# Fitting a nanobody to a helical surface of a GlxA family regulator

The site on this target mixes two kinds of chemistry. A tryptophan, a tyrosine and several leucines offer nonpolar surface to cover, but they lie among aspartates and arginines, which are costly to strip of water unless they receive a polar partner. A binder has to satisfy both with the same few loops.

The target is a Burkholderiaceae transcriptional regulator of the GlxA family with an amidase domain, and the sequence here may be just one domain of it. The binder is a 125-residue nanobody (VHH). All structures are model-generated, and every effect on binding is predicted from them rather than measured.

Target sequence: MIAIQQYMLDNLAVEHTLASLAERAHMSARNMTRLFSKECGIRPTLFLNNARIDAARRYLESTDLPLRDIARWCGFDGTDGLRRTFQRRLQINPADYRSRFRSADSPDRRQDVVAHAR

Starting nanobody: QVQLVETGGGLVQAGGSLRLSCAASGRTSSDDPMAWFRQAPGTEREFVALIFDSGSAIYADSVKGRFVISRDNDKNMAYLQMNSLKSEDTAIYYCGAGVRSNYGIFPPSGQVDYWGQGTQVTVSS

Modelled complex:
Amino acid sequence: MIAIQQYMLDNLAVEHTLASLAERAHMSARNMTRLFSKECGIRPTLFLNNARIDAARRYLESTDLPLRDIARWCGFDGTDGLRRTFQRRLQINPADYRSRFRSADSPDRRQDVVAHAR
Amino acid sequence: QVQLVETGGGLVQAGGSLRLSCAASGRTSSDDPMAWFRQAPGTEREFVALIFDSGSAIYADSVKGRFVISRDNDKNMAYLQMNSLKSEDTAIYYCGAGVRSNYGIFPPSGQVDYWGQGTQVTVSS
């Protein structure tokens, strides 16, 4: 299953299905999912979703890419798909995530002196 | 049938500048990012910069602030303006198209579908 993990990480934006991954692994979807979950601790679809979120978080933190480009680059269903996934999984939208990370890194944020709870 | 042709390489003194150009032909999608990679002798081909059709760009840490990638979508051209050149920038520079994402921040060379022939950049001290 390490080869299936690496394949998904190297093809982050490609549409993967249990059927397509199972075909690549030369086994049934049921057996591939069982073995993958045993070795990785999570199902293949959740593994892929986590990888896409982690990649998107890094691009939000370290680049000025617009959300449209991040969404396409990481394999989300447009900007709306990125927003829905971030809201569902992290309970924050991507633009707010970027803003909070950038504000925490800024040495000259004067608004932070009085209002620490915003 | 994508073809990429790099021009603009040469010999330059440290601290100098060069501008590389990449002419693409046969591209079927202007949405795909274009990239510059480089390879010094005895090393793997490494990421330099990538640019989306929107004009948004990603840079390797080693070149950020010194190099500027740009593109002209109408002409199918990508450019790399290299400023404040250092001896460690000496390499063959490759234009890449069909660049695919991976889990890492910087795509490795295996995530590029099409390569040019490369253009030599040599920075002398």
């Amino acid at each position: 299953m390490i080869a299936i993990q690496q394949y998904m990480l190297d093809n982050l934006a490609v549409e993967h299905t249990l059927a397509s991954l199972a075909e690549r692994a030369h086994m049934s979807a049921r057996n591939m999912t069982r073995l993958f979950s045993k070795e990785c601790g999570i199902r293949p679809t959740l593994f892929l979703n986590n990888a896409r979120i982690d990649a998107a978080r890094r691009y939000l933190e370290s680049t000025d890419l617009p959300l449209r480009d991040i969404a396409r680059w990481c394999g989300f269903d447009g900007t709306d798909g990125l927003r829905r996934t971030f809201q569902r999984r992290l309970q924050i939208n991507p633009a707010d995530y970027r803003s909070r990370f950038r504000s925490a890194d800024s040495p000259d944020r004067r608004q932070d002196v009085v209002a620490h709870a915003r | 049938q994508v073809q990429l042709v790099e021009t603009g390489g040469g010999l330059v003194q440290a601290g100098g500048s060069l501008r590389l150009s990449c002419a693409a032909s046969g591209r079927t999608s202007s949405d795909d990012p274009m990239a510059w990679f480089r390879q010094a002798p005895g090393t793997e081909r490494e990421f330099v910069a990538l640019i989306f059709d929107s004009g948004s760009a990603i840079y390797a840490d080693s070149v950020k602030g010194r190099f500027v990638i740009s593109r002209d979508n109408d002409k199918n051209m990508a450019y790399l303006q290299m400023n404040s050149l250092k001896s460690e920038d000496t390499a063959i520079y490759y234009c890449g198209a069909g660049v695919r994402s991976n889990y890492g921040i910087f795509p490795p060379s295996g995530q590029v579908d099409y390569w040019g022939q490369g253009t030599q950049v040599t920075v002398s001290s």

Numbering runs sequentially along each chain and follows no antibody scheme. Each variant is made from, and compared with, the baseline, meaning the best design so far.

## The surface around target W73

In the starting design, binder P33 in CDR1, L50 and F52 in CDR2, and V99 and S101 in CDR3 gather around target W73. CDR2 also meets target D69 and R72, while CDR3 reaches across to target L9, D10, R58 and Y59.

Per the model, P33G/S56T/S101G probably lowers affinity for the target sharply. In the baseline, binder P33 and S101 rest against target W73, and S101 also hydrogen-bonds to its backbone. Binder S56 in CDR2 only grazes the target. The variant has no reliable placement, so its contacts cannot be read. The glycines may remove packing and make their loops more flexible, but the swaps cannot be judged separately. None is kept.

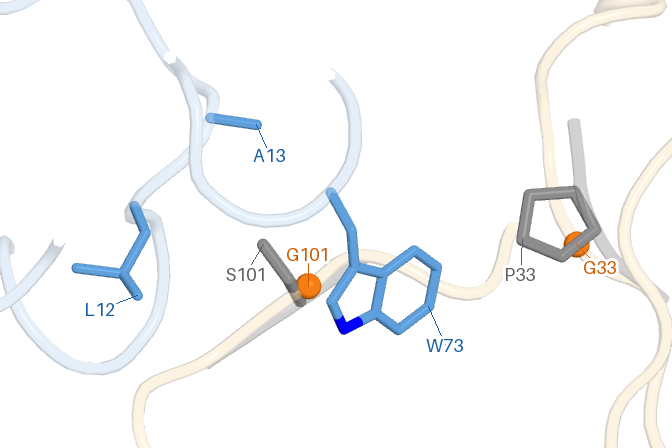
Binder swaps S101G and P33G near target L12, A13 and W73, with old side chains in gray, new ones in orange and target residues in blue. Each close-up shows one of several predicted models, with close polar atoms joined by dashes; the description keeps to bonds found in a majority of the models.

With F52K, the predicted hold of the binder on the target loosens greatly. Binder F52 lies against target L65, D69 and W73, and with lysine there the model cannot settle on a complex. Lysine could in principle pair with target D69, so the result suggests that this spot needs a broad nonpolar face more than a complementary charge. The phenylalanine stays.

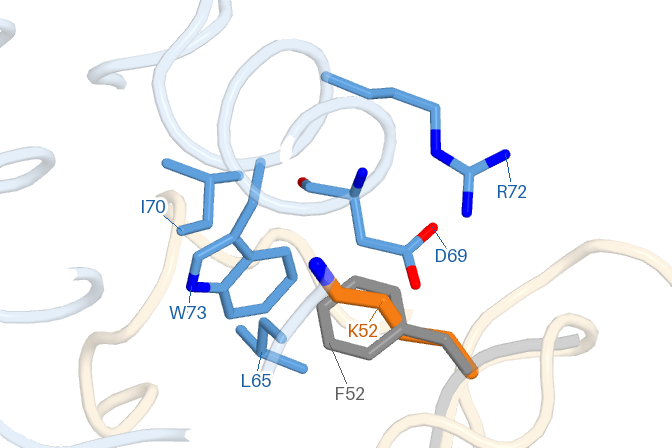
F52K, with the variant laid onto the earlier design's pose, beside target L65, D69, R72 and W73.

## CDR3 and the neighboring CDR2 contacts

What R100K/N102L produces in the model is weaker binding. Binder position 100 only skims the target as either arginine or lysine, and L102 leans on target D10 as N102 does. Elsewhere, binder Y103 gains a hydrogen bond to target R58, but binder L50 leaves target W73 and the backbone of binder I105 loses its bond to target Y59. Leucine may be a poor neighbor for an aspartate, though the indirect losses could matter as much. The baseline stands.

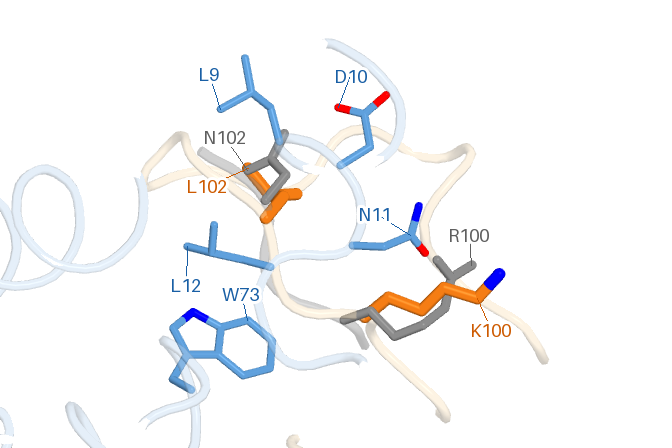
N102L and R100K near target L9, D10, N11 and W73.

Consider Y103P. Relative to the baseline, the predicted affinity of this binder is raised. The tyrosine, in CDR3, contacts target L9, A51, D54 and R58, hydrogen-bonds to D54, and bonds through its backbone to L9 and R58. Proline retains only the packing on target L9 and the backbone bond to R58.

The neighbors rearrange as well. Binder V99 gains a backbone hydrogen bond to target W73, binder R100 bonds to the backbone of target D10, and binder I58 moves from target Y59 to W73, while binder I105 loses its backbone bond to Y59. Proline restricts the backbone, and it plausibly favors a loop shape that seats better overall. Y103P enters the baseline.

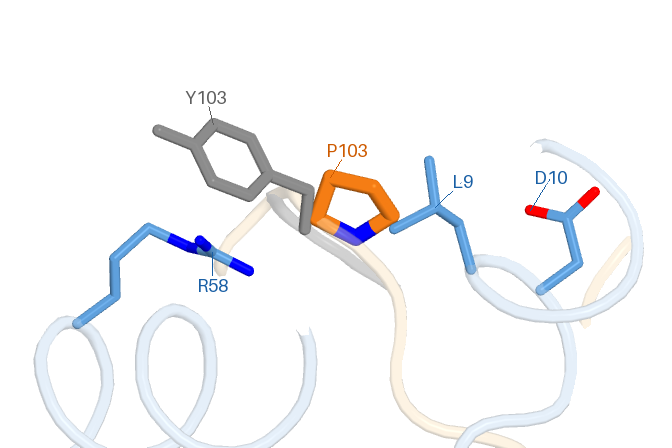
Y103P, with the old binder laid onto the new pose, beside target L9, D10 and R58.

According to the model, F52A/S101D probably lowers affinity by a wide margin. Alanine removes the binder ring that covers target L65 and W73, and aspartate puts a charge where binder S101 sits against target Y59 and W73. No dependable complex emerges. Either a cavity or a poorly solvated carboxylate could be responsible, and both swaps are dropped.

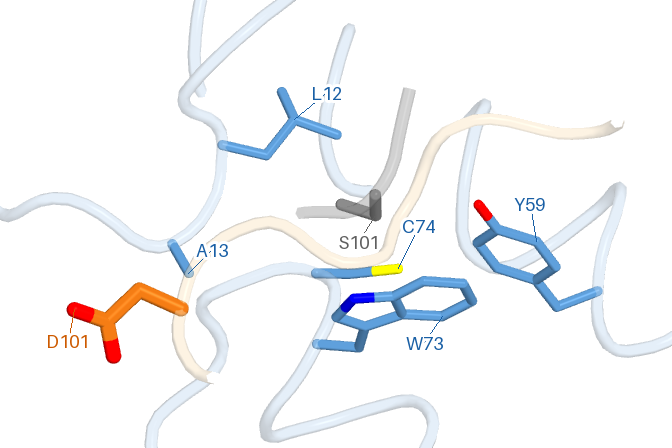
S101D, with the variant laid onto the earlier design's pose, near target L12, Y59, W73 and C74.

With I105L, the computed hold on the target is essentially unchanged. In this baseline, binder I105 in CDR3 touches target S62. Leucine reaches target Y59 too, but binder N102 loses its backbone hydrogen bond to that tyrosine. The gain and loss may offset each other, as seems reasonable for side chains so alike in size and polarity. The baseline keeps isoleucine.

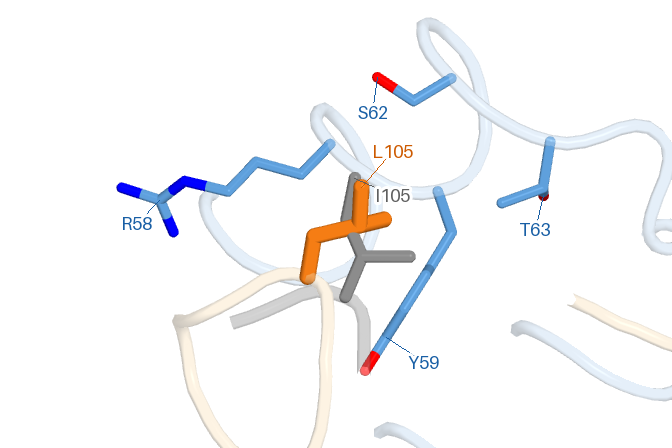
I105L beside target R58, Y59, S62 and T63.

What D53S/S101K produces, where the target is concerned, is weaker predicted binding. Serine at binder position 53 relieves a close approach of like charges with target D69, but gives up the salt bridge to target R72. Binder K101 reaches further than the serine it replaces, adding target L12 and C74 to its packing and hydrogen-bonding to target Y59 and the L12 backbone.

However, the hydrogen bonds from binder positions 99 and 101 to target W73 disappear, and binder I58 shifts from W73 back to target Y59. The new contacts apparently do not repay these losses, although neither swap is tested alone. The variant is set aside.

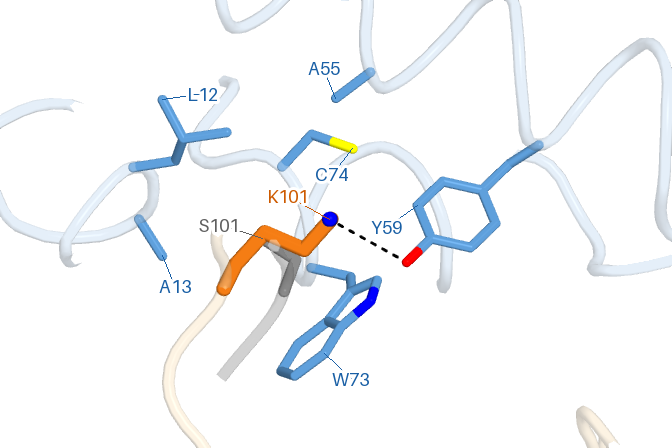
S101K among target L12, Y59, W73 and C74.

## CDR2 and the polar rim

Consider F52I/S56V/I58E, all in CDR2. Modelled affinity falls far below that of the baseline. Besides the ring at binder position 52, the variant loses the hydroxyl of binder S56, which now bonds to target D69. It also places a charge where binder I58 lies on target T63, L65 and W73. The model finds no convincing arrangement, and any of these changes could be the cause. None carries forward.

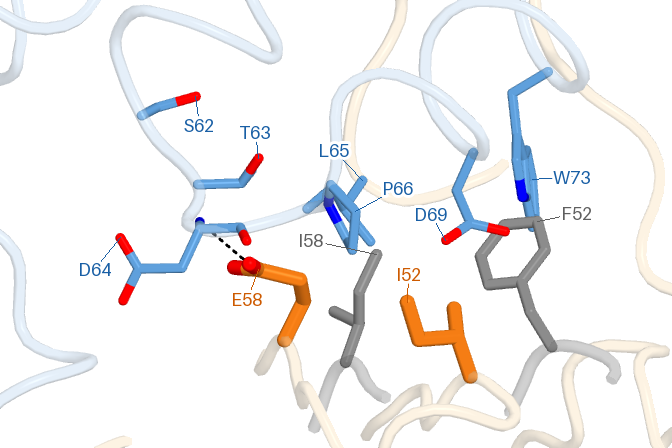
F52I and I58E near target T63, L65, P66, D69 and W73.

Per the model, F52N/V99F/R100L probably cuts affinity severely. Asparagine is a small, polar substitute for binder F52. Phenylalanine adds bulk where the backbone of binder V99 bonds to target W73, and leucine cannot reproduce the hydrogen bonds from binder R100 to target D10 and N11. Without a trustworthy pose, these remain possible explanations only. The baseline is retained.

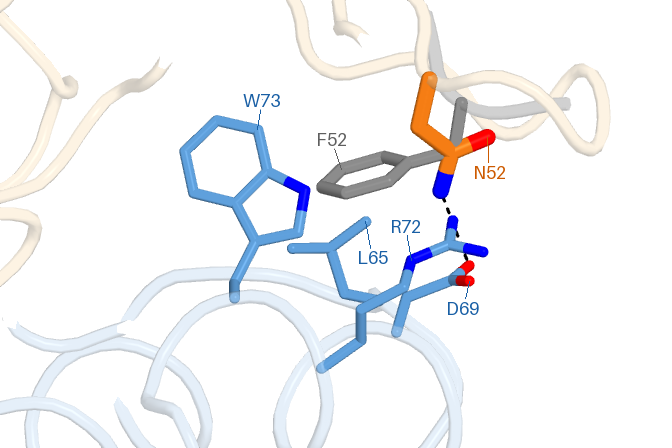
F52N beside target L65, D69, R72 and W73.

With D32E/S54G/R100Y, the binder's predicted hold loosens a great deal. Binder position 32 in CDR1 has no stable contact before or after. Glycine removes the hydrogen bond from binder S54 to target D69, and binder Y100 merely brushes target D10 and N11, where arginine bonds to both. Backbone bonds from binder V99 to target W73 and from binder N102 to target Y59 also vanish. The loss of polar partners on both sides of the site is a likely cause, and the swaps are discarded.

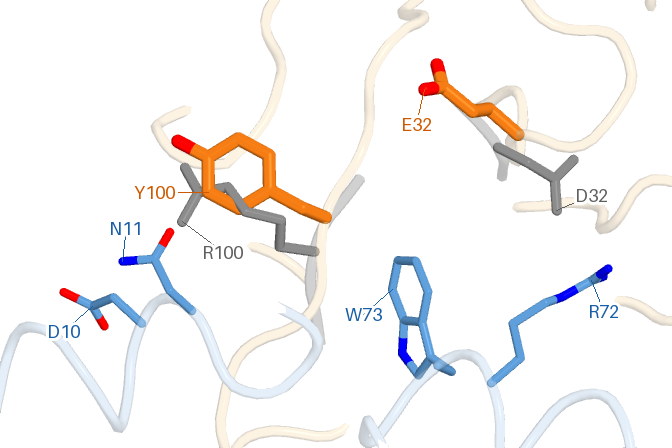
R100Y and D32E with target D10, N11, R72 and W73.

What L50Q produces is much weaker computed binding. Glutamine at this CDR2 position still contacts target W73, as leucine does, but it presents a polar amide to the ring. Binder I58 loses its contact with W73, binder V99 trades its hydrogen bond to W73 for packing, and binder R100 loses its bond to the backbone of target D10. This single swap suggests that nonpolar character here helps seat both CDR2 and CDR3. Leucine stays.

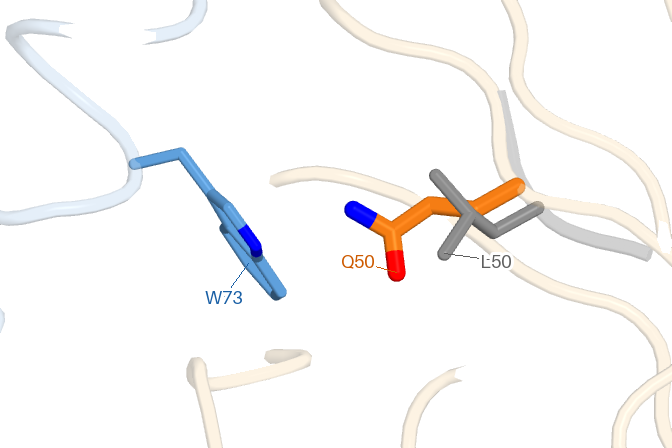
L50Q beside target W73.

Consider F52N/D53Q/S101I. Against the baseline, expected affinity is greatly lowered. The swaps remove the binder's aromatic cover over target L65 and W73, the charge that pairs with target R72, and the hydroxyl that bonds to the W73 backbone. The model cannot place this variant with confidence, so the share of each swap is unknown. The baseline does not change.

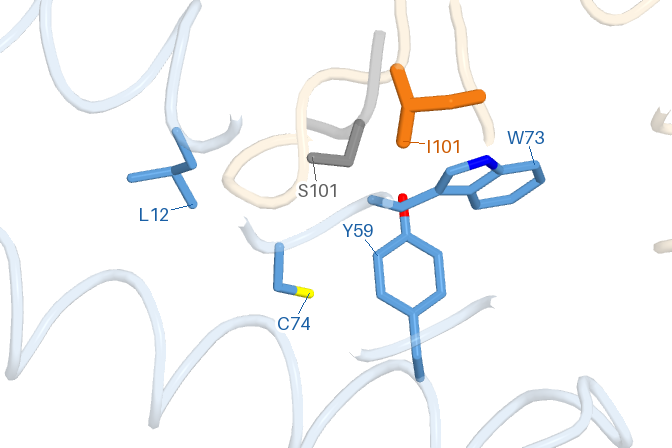
S101I near target L12, Y59, W73 and C74.

## The CDR3 turn and its flanks

Per the model, A57Y/P103L probably boosts affinity for the target. Binder L103 keeps the contact with target L9 and the backbone bond to target R58, and extends onto target A51 and A55, small nonpolar residues that suit a leucine. Binder position 57 in CDR2 hardly reaches target L65 as either alanine or tyrosine. The visible gain is at position 103, but the pairing leaves the credit unresolved. Both swaps join the baseline.

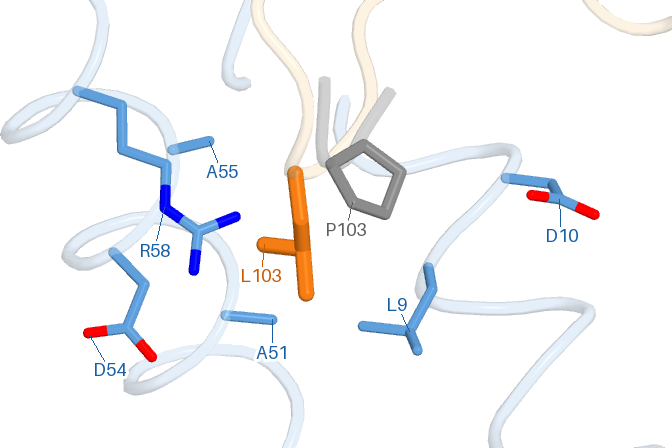
P103L among target L9, A51, A55 and R58.

With S101P/N102G/L103P, the modelled hold on the target tightens. Binder P101 still lies against target Y59 and W73, though without serine's hydrogen bond. The backbone of binder position 102 switches its bond from target Y59 to R58. Binder P103 keeps its own backbone bond to R58 while giving up leucine's packing, and binder P107 comes to rest on target W73.

A flexible glycine between rigid prolines can support a tight turn, so the benefit may lie in loop shape, with no single swap shown to be responsible. All three carry forward.

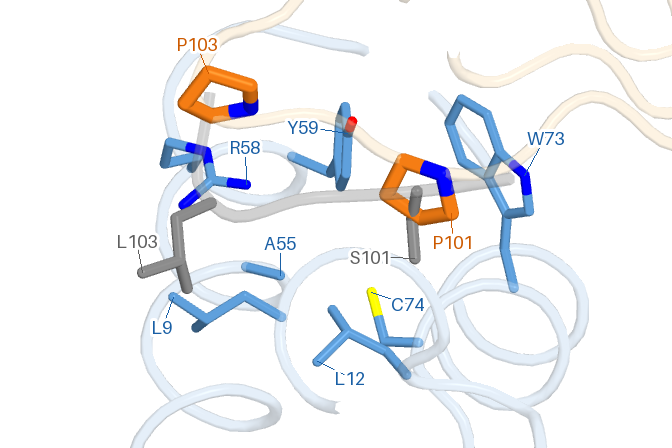
S101P and L103P near target L9, R58, Y59 and W73.

What P107A produces is far weaker predicted binding. Binder P107 in CDR3 touches target W73, whereas alanine makes no lasting contact. Binder I105 also loses its packing on target Y59, and binder Q111 loses its hydrogen bond to the backbone of target D10. Proline therefore seems both to cover the tryptophan and to brace the surrounding loop, and it is retained.

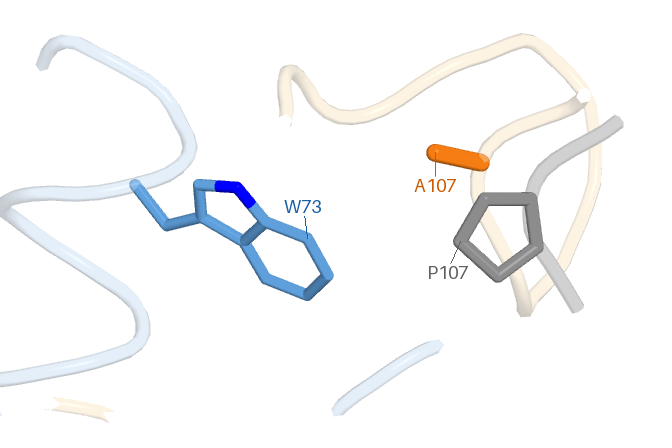
P107A beside target W73.

Consider L50Y/R100K/G102T. Relative to the baseline, predicted affinity is steeply lowered. Tyrosine may crowd the spot where binder L50 meets target W73, and lysine may not match the bonds from binder R100 to target D10 and N11. Threonine could resist the backbone shape that lets binder G102 bond to target R58. No reliable complex is available to distinguish these ideas, and the swaps are not adopted.

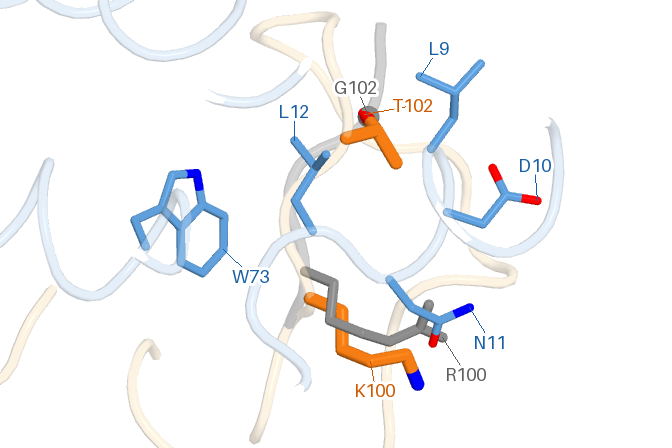
G102T and R100K near target L9, D10, N11 and W73.

By the model's estimate, G55I/G102Q probably lowers affinity heavily. In the baseline, binder G55 in CDR2 only grazes target H116, and binder G102 bonds to target R58 through its backbone. The variant's position on the target is uncertain, so contacts explain little. Glycine allows backbone angles that other residues strain to adopt, and either loop may depend on that freedom. Both glycines stay.

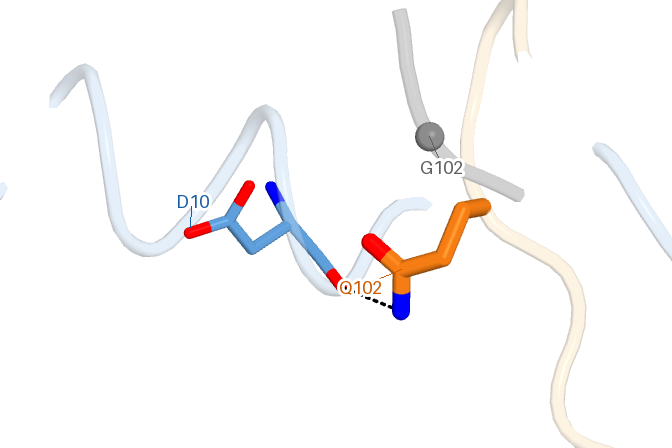
G102Q beside target D10.

## The whole interface

The best design overall comes from the S101P/N102G/L103P variant and differs from the start by A57Y/S101P/N102G/Y103P. It is predicted to bind far better than the starting nanobody, and its interface is modelled with confidence. At the edge of that interface, binder Y57 lies against target V114, and binder framework residue K64 meets target Q111.

Final nanobody: QVQLVETGGGLVQAGGSLRLSCAASGRTSSDDPMAWFRQAPGTEREFVALIFDSGSYIYADSVKGRFVISRDNDKNMAYLQMNSLKSEDTAIYYCGAGVRPGPGIFPPSGQVDYWGQGTQVTVSS

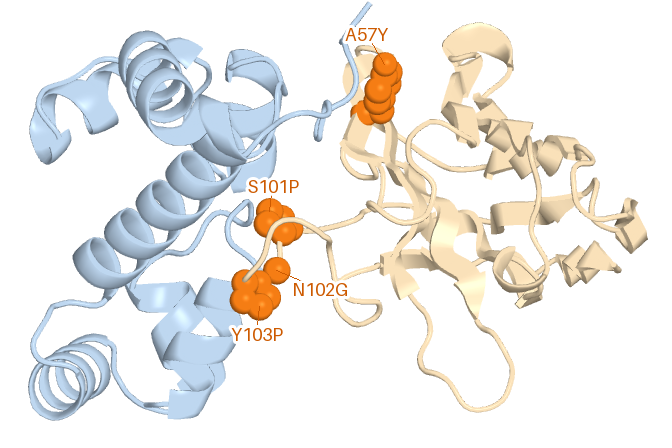
The whole final complex, with the target in pale blue, the binder in pale orange and the side chains that differ from the start as orange spheres.

The predictions favor a binder that surrounds target W73 and nearby L65 with nonpolar side chains. Single swaps support leucine at binder position 50, phenylalanine at 52 and proline at 107, and binder P33, I58 and P101 complete the enclosure. At the rim, with less certainty because these swaps come in groups, they favor an acid at binder position 53 for target R72, small hydroxyls at 54 and 56 for target D69, and arginine at 100 for target D10 and N11.

Along target R58 and Y59, the favored binder has a proline-glycine-proline turn at 101 to 103, followed by G104, and makes its hydrogen bonds through the backbone. Isoleucine and leucine perform about equally at binder position 105 where they are compared. The changes to avoid are polar or charged side chains against the tryptophan, smaller ones that uncover it, removal of the rim's polar partners, and probably added bulk at the loop glycines. More contacts from one side chain do not guarantee better predicted binding, so each swap is best judged by how the surrounding loops sit afterward.